The target is a cyanobacterial REase AHJR-like domain-containing protein: MTHQENRSPLEHRRLLRLAKEYQEKGFEVILDPSPDDLPPDLAGCSLDLVAVSTDKTIAAEVRSRETLALNGSEDLRHISEKVQMLPGWEFELVITNPRKKSHAHKGQTDD

The starting binder is a nanobody: QVQLQESGGGLVQAGGSLRLSCAASGNTFSTKPYGWYRQAPGKEREFVAAILSSGVTNYADSVKGRFTISRDNAKNTVYLQMNSLKPEDTAVYYCASLPALYWGQGTQVTVSS

This is the structural model for those sequences.
């Protein structure tokens, strides 16, 4: 089972926001790319997002700290190594965390 | 999978023009970026031009002002209009979908002086 199939709601929301951020920068974004969207060297990898411009291509992965604690980062290291071998490709890892709830519980406004 | 077929190459004198075509099948054409690349004998394949699904384009410096990339989403086709051709433009020209770079067979362009 791939990371894409087990993505948490937190990771999914952050992924959609990342896609919008790339689109606003002028990239073409492919979410959950299929093997046909990827070079052969990456076709066996499960990627969250590929952002394409006329100059470069970015493979991006989103993980929560919880997911990293449970599953480790070996898949990310493997993806990063393969991406670094491809001319014109870059790798980005985005770490997302739950928002701390210090103010919402008591209705305070100091947060 | 994407299947790409280039056409429109040939022999042309310096200063002449050619229009290359790249017919795409097997994938949703209108949502994908495409590019043209070329490879001269003894050289590595090099970038020529790209077009995003948005219509944004970019060109190699060596072809700016002479070549124009365009797309016709109704025909699933990408074009490369090549004007003011020079002998150094002689190469096999390849179309590819981005970012996967699934190549076609290429089309030979030969520019004689």
């Amino acid at each position: 089972m791939t990371h894409q199939e087990n993505r948490s709601p937190l990771e999914h929301r952050r992924l959609l926001r990342l896609a919008k951020e790339y689109q606003e920068k002028g990239f073409e974004v492919i979410l959950d790319p299929s093997p046909d969207d990827l070079p052969p060297d990456l076709a066996g990898c499960s990627l969250d997002l590929v952002a394409v411009s006329t100059d470069k291509t970015i493979a991006a992965e989103v993980r929560s700290r919880e997911t990293l604690a449970l599953n480790g980062s070996e898949d990310l290291r493997h993806i990063s190594e393969k991406v670094q071998m491809l001319p014109g490709w870059e790798f980005e890892l985005v770490i997302t965390n739950p928002r701390k709830k210090s103010h919402a519980h008591k209705g305070q406004t100091d947060d | 999978q994407v299947q790409l077929q280039e056409s429109g190459g040939g022999l042309v004198q310096a200063g002449g023009s050619l229009r290359l075509s790249c017919a795409a099948s097997g994938n949703t054409f209108s949502t994908k970026p495409y590019g043209w690349y070329r490879q001269a004998p003894g050289k590595e394949r090099e970038f020529v031009a790209a077009i995003l699904s948005s219509g944004v384009t970019n060109y190699a410096d060596s072809v700016k002002g002479r070549f124009t990339i365009s797309r016709d989403n109704a025909k699933n086709t990408v074009y490369l209009q090549m004007n003011s051709l020079k002998p150094e433009d002689t190469a096999v020209y390849y179309c590819a979908s981005l970012p996967a770079l699934y190549w076609g067979q290429g089309t030979q362009v030969t520019v004689s002086s």

Residues are numbered sequentially along each chain, without an antibody numbering scheme. Every structure and outcome here comes from computer prediction, with nothing measured.

The site combines strands, carrying target E28, V50, V52, T57 and W89, with a short helix around D36 and loop residues L38 and T54. At the outset, the nanobody's CDR1 touches target V52, CDR2 meets E28 and T54, and CDR3 reaches across the nonpolar strand surface toward D36. Each design changes the baseline, meaning the best binder so far.

## Design 1

We begin in CDR2, with L to V at position 52, S to T at 54 and N to L at 58. The leucine rests against target E28 and T54, the serine's backbone hydrogen-bonds to E28, and the asparagine touches T54.

This variant is predicted to lose affinity. No reliable pose emerges, so we cannot say which change is responsible.

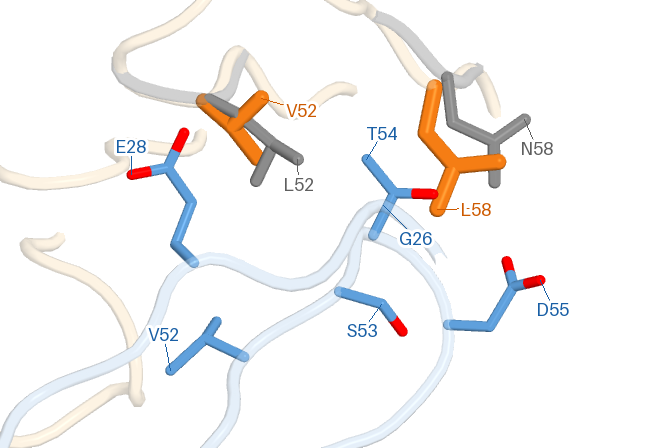
L to V at 52 and N to L at 58, overlaid on the baseline pose near target E28, T54 and D55, with old side chains gray, new ones orange and target residues blue. Only one of the repeated predictions is pictured each time, with dashes for its possible hydrogen bonds; the discussion ignores those that don't recur across predictions.

## Design 2

Take P to I at position 99, in CDR3. The proline sits against target V50, V52, T57 and W89.

The modelled complex seems more loosely bound, and its arrangement is uncertain. Isoleucine is hydrophobic too, so proline's compact ring or its restraint on the backbone probably matters.

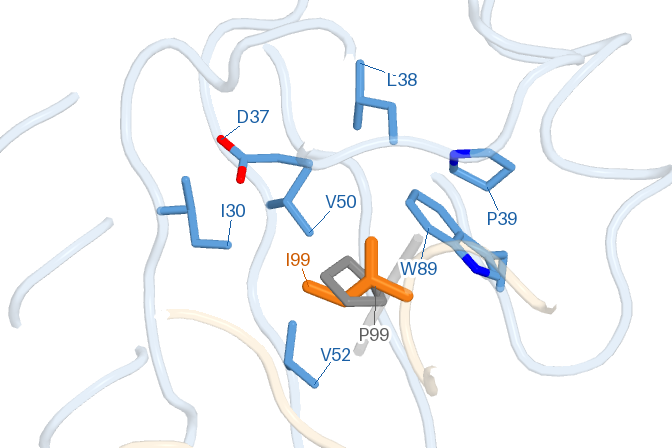
P to I at 99, near target I30, V50, V52 and W89.

## Design 3

Now S to R at position 53, where the serine hydrogen-bonds to target E28 through both backbone and side chain.

We would expect essentially unaltered binding, so the baseline stays. Arginine keeps the backbone bond and lies against E28 without forming a salt bridge. That packing may offset the lost hydroxyl bond.

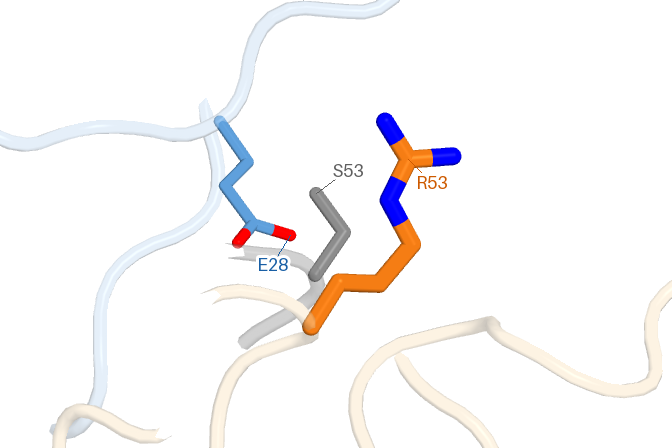
S to R at 53, beside target E28.

## Design 4

Here we have P to R at position 33, L to M at 52 and A to S at 100. The proline touches target V52, the leucine E28 and T54, and the alanine L38.

The predicted effect on target engagement is a large improvement, and this becomes the baseline. The binder's R33 keeps the V52 contact and adds a salt bridge to E28. Methionine extends its reach to target V52 and S53, while serine stays against L38. The new charge pair is an attractive explanation, though this design cannot separate the three changes.

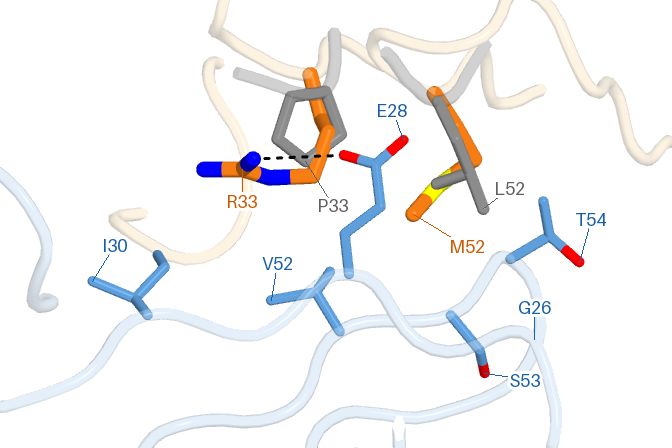
P to R at 33 and L to M at 52, near target E28, V52, S53 and T54.

## Design 5

Consider R to D at position 33, M to I at 52 and N to L at 58. Arginine pairs with target E28, methionine spans E28 and V52 through T54, and asparagine touches T54 and hydrogen-bonds to D55.

Recognition is predicted to deteriorate sharply, with no dependable pose. Placing a negative charge beside target E28 plausibly turns attraction into repulsion, although the other changes may contribute.

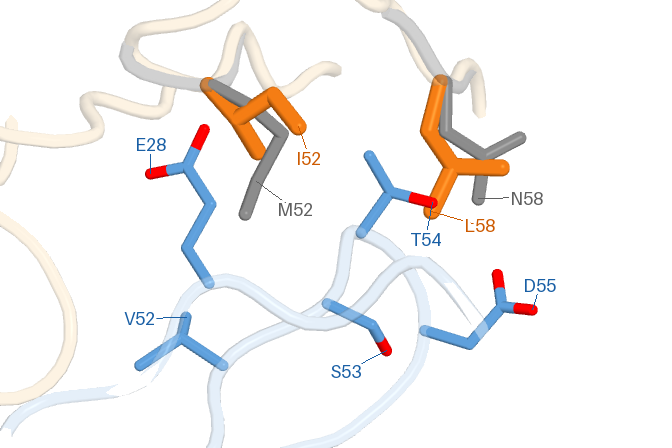
M to I at 52 and N to L at 58, overlaid on the baseline pose near target E28, V52, T54 and D55.

## Design 6

Next come K to S at position 32, S to K at 54 and L to M at 101. In this baseline, the lysine forms a salt bridge with target D37, the serine's backbone bonds to E28, and the leucine grazes W89.

The computed verdict is improved binding, and we carry all three forward. The binder's K54 keeps the backbone bond, while S32 and M101 make no consistent contact. These contacts do not explain the gain, but the bridge to target D37 appears dispensable.

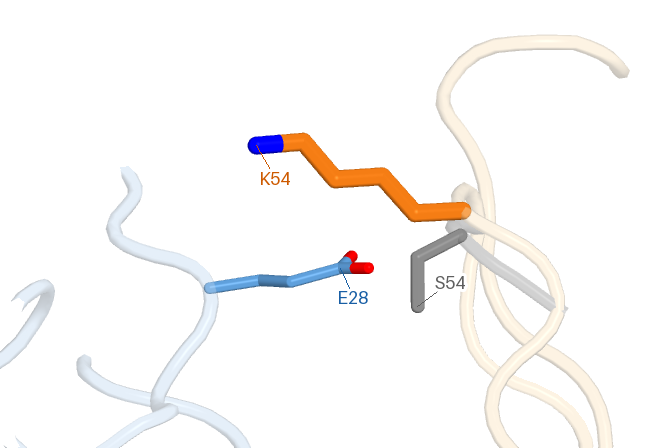
S to K at 54, beside target E28.

## Design 7

This design combines R to G at position 33, S to L at 100 and Y to F at 102. Arginine meets target E28 and V52, serine touches L38, and tyrosine now rests on P40.

The variant is expected to lose a great deal of affinity, and it cannot be placed reliably. Glycine offers neither arginine's charge nor its packing, and leucine may crowd the target near L38.

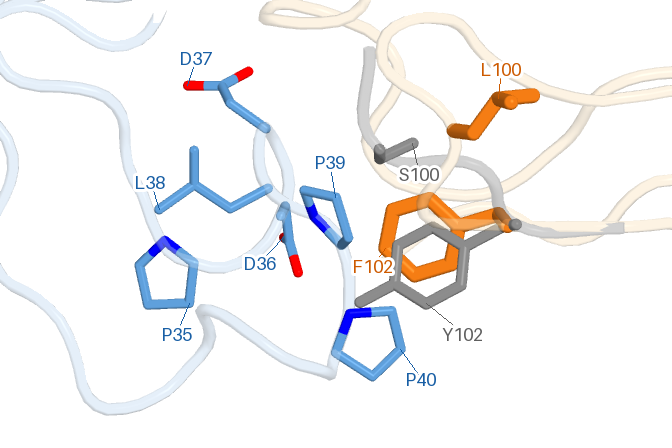
S to L at 100 and Y to F at 102, overlaid on the baseline pose near target D37, L38 and P40.

## Design 8

Now R to F at position 33, M to N at 52 and P to K at 99. Arginine and methionine share target E28 and V52, while proline lies against I30, V50, V52 and W89.

The predicted complex seems far more loosely bound, with no trustworthy pose. Losing the salt bridge could hurt, as could bringing a charged lysine to a nonpolar patch.

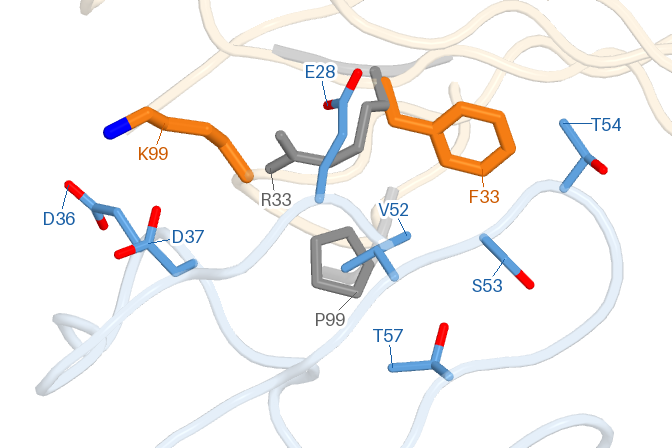
R to F at 33 and P to K at 99, overlaid on the baseline pose near target E28, V52 and T57.

## Design 9

M to L at position 52 restores the original residue. The methionine contacts target E28, V52, S53 and T54.

Expected binding is about the same, and we keep methionine. Leucine retains all those neighbours except V52. This suggests that design 4 owes its gain mainly to position 33 or 100.

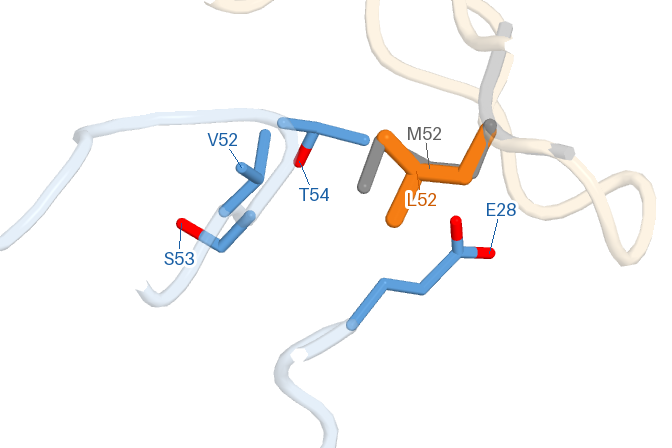
M to L at 52, near target E28, V52, S53 and T54.

## Design 10

Take S to L at position 53, K to L at 54 and S to G at 100. The first two hydrogen-bond to target E28, and the last touches L38.

Modelled engagement falls far below the baseline. Both leucines keep their backbone bonds, but the hydroxyl bond disappears, and glycine only brushes target D37 through P40. The binder's R33 trades packing on E28 for I30, and its Y102 bonds to the backbone of target L38. Perhaps leucines suit the acidic surroundings poorly, or glycine loosens CDR3.

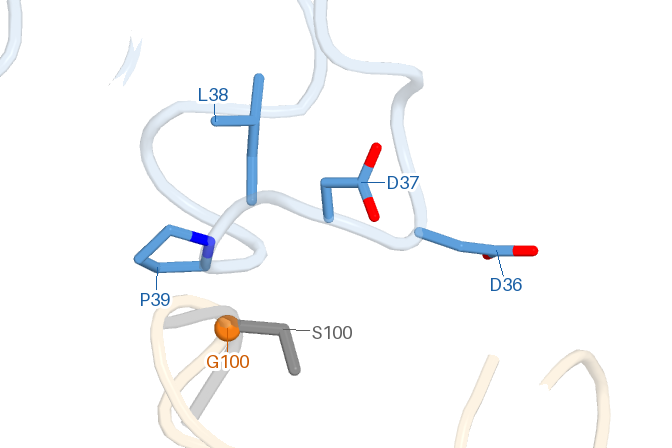
S to G at 100, near target D36, D37, L38 and P39.

## Design 11

Here is Y to L at position 102, where tyrosine leans on target P40.

Recognition is predicted to continue much as before, so tyrosine stays. Leucine also meets P40, and the binder's S100 gains a backbone-to-backbone hydrogen bond with target D37. Nonpolar contact seems sufficient here, without an aromatic ring.

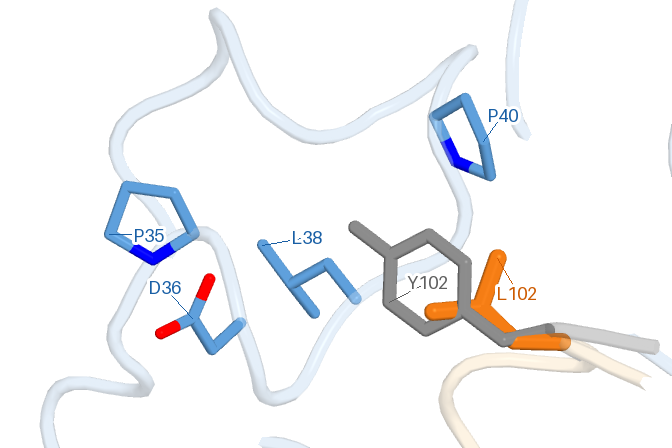
Y to L at 102, near target P35, D36, L38 and P40.

## Design 12

Next is N to G at position 58. The asparagine touches target T54 and hydrogen-bonds to D55.

The prediction comes out as improved binding, giving us a new baseline. Glycine loses the D55 bond and only skims T54, but over in CDR3, S100 gains the backbone bond to target D37. Removing the side chain may let the nanobody settle differently. That same bond accompanies no gain in design 11, however, so it is an incomplete explanation.

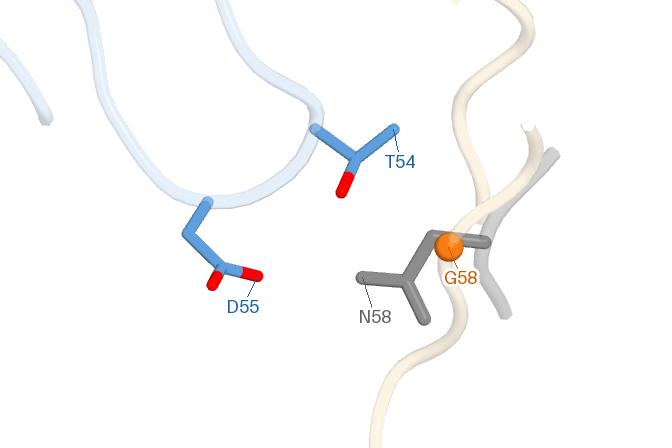
N to G at 58, near target T54 and D55.

## Design 13

Within CDR3, we have P to N at position 99, S to Y at 100 and Y to Q at 102. Proline covers the target's nonpolar strand patch, serine touches and bonds to D37, and tyrosine meets P40.

This variant is predicted to lose much of its affinity, and its pose is unresolved. Polar amides probably suit those nonpolar surfaces poorly, and tyrosine may be too bulky at 100.

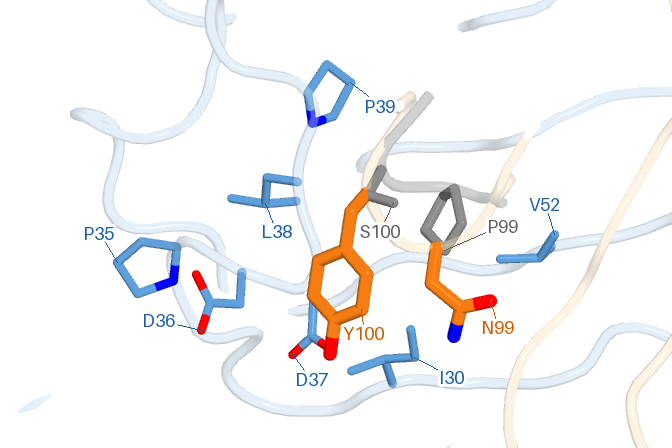
P to N at 99 and S to Y at 100, overlaid on the baseline pose near target I30, D37, L38 and V52.

## Design 14

Now R to N at position 33, alone. Arginine lies against target E28 and V52 and forms the salt bridge to E28.

In the model, the complex seems more loosely bound. Asparagine hydrogen-bonds to E28 but loses the bridge and the packing, and the binder's S53 loses its backbone bond to E28. This isolates arginine's contribution, which probably combines charge with reach.

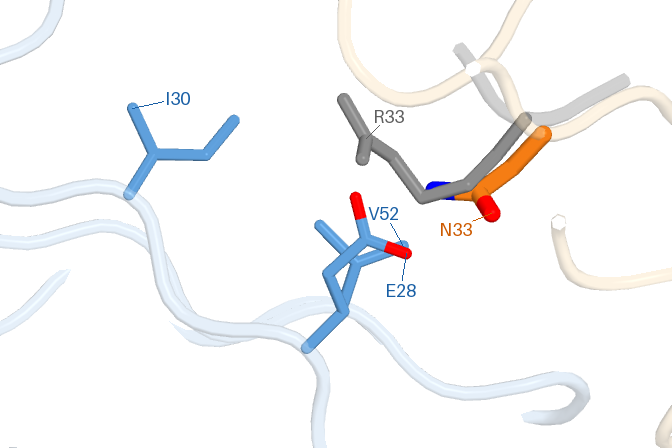
R to N at 33, near target E28, I30 and V52.

## Design 15

Consider M to E at position 52, S to F at 53 and S to F at 100. Methionine spans target E28 and V52 through T54, while the serines bond to E28 and D37, respectively.

We would expect greatly diminished binding, and no convincing pose appears. Glutamate could repel target E28, and phenylalanine could crowd position 100. Size alone is a weaker explanation at 53, which accommodates arginine.

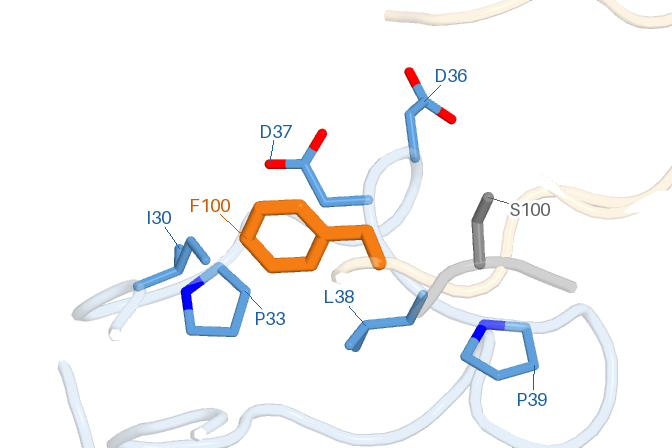
S to F at 100, near target I30, D37, L38 and P39.

## Design 16

Take G to P at position 58, S to I at 100 and Y to N at 102. Glycine grazes target T54, serine bonds to D37, and tyrosine rests on P40.

Predicted engagement is sharply reduced, and the nanobody shifts. Proline still grazes target T54, isoleucine only brushes T54, P87 and W89, and asparagine has no lasting contact. The binder's F29 now meets target D36 and D37, and its Y37 bonds to T54's backbone, but its A50 and M52 lose their packing on T54. The altered CDR3 may no longer fit its original seat.

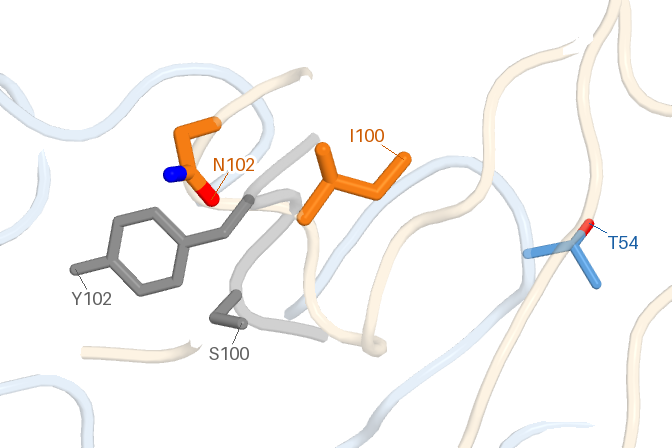
S to I at 100 and Y to N at 102, with the old binder overlaid on the new pose near target T54.

## Design 17

Here are R to M at position 33, G to N at 58 and S to E at 100. Arginine pairs with target E28, glycine skims T54, and serine bonds to D37.

Recognition is expected to deteriorate severely, with no clear pose. Methionine has length but no charge, asparagine undoes the change from design 12, and glutamate may repel target D37. Any of these could contribute.

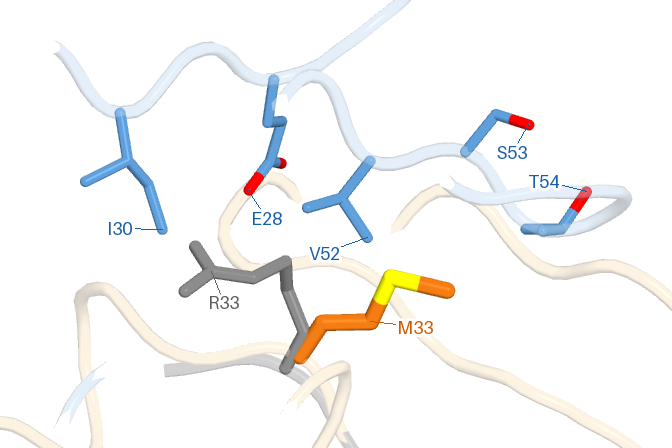
R to M at 33, overlaid on the baseline pose near target E28, I30 and V52.

## What the predictions favor

The overall best is design 12: QVQLQESGGGLVQAGGSLRLSCAASGNTFSTSRYGWYRQAPGKEREFVAAIMSKGVTGYADSVKGRFTISRDNAKNTVYLQMNSLKPEDTAVYYCASLPSMYWGQGTQVTVSS

It carries S32, R33, M52, K54, G58, S100 and M101, the last now resting against target P39. Its interface is confidently modelled, and its predicted binding is far better than at the start.

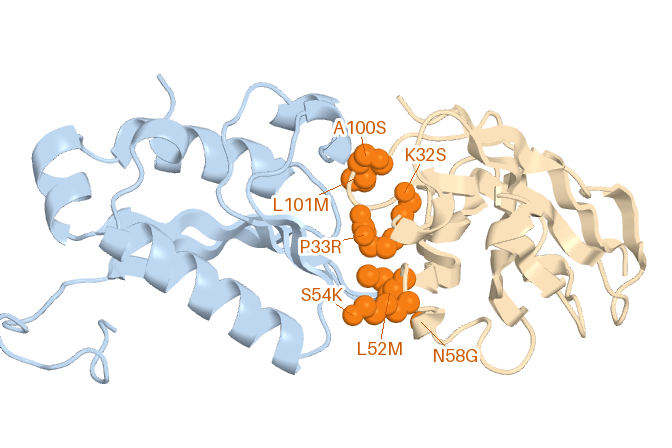
The final complex, with the target pale blue, the binder pale orange and side chains that differ from the start as orange spheres.

The predictions favor a binder that surrounds target E28 and covers the neighbouring nonpolar strands. That means arginine at position 33 for charge and packing, backbone hydrogen bonds from 53 and 54, and proline at 99 against target I30, V50, V52 and W89. Methionine or leucine suits 52, serine or arginine suits 53, and tyrosine or leucine at 102 covers target P40. Glycine is preferred over asparagine at 58, and serine fits at 100, close to target D37.

They argue against replacing the binder's R33 or P99. More tentatively, since these changes only appear in combinations, avoid acidic residues facing target E28 or D37, leucines at both 53 and 54, and either bulky side chains or glycine at 100.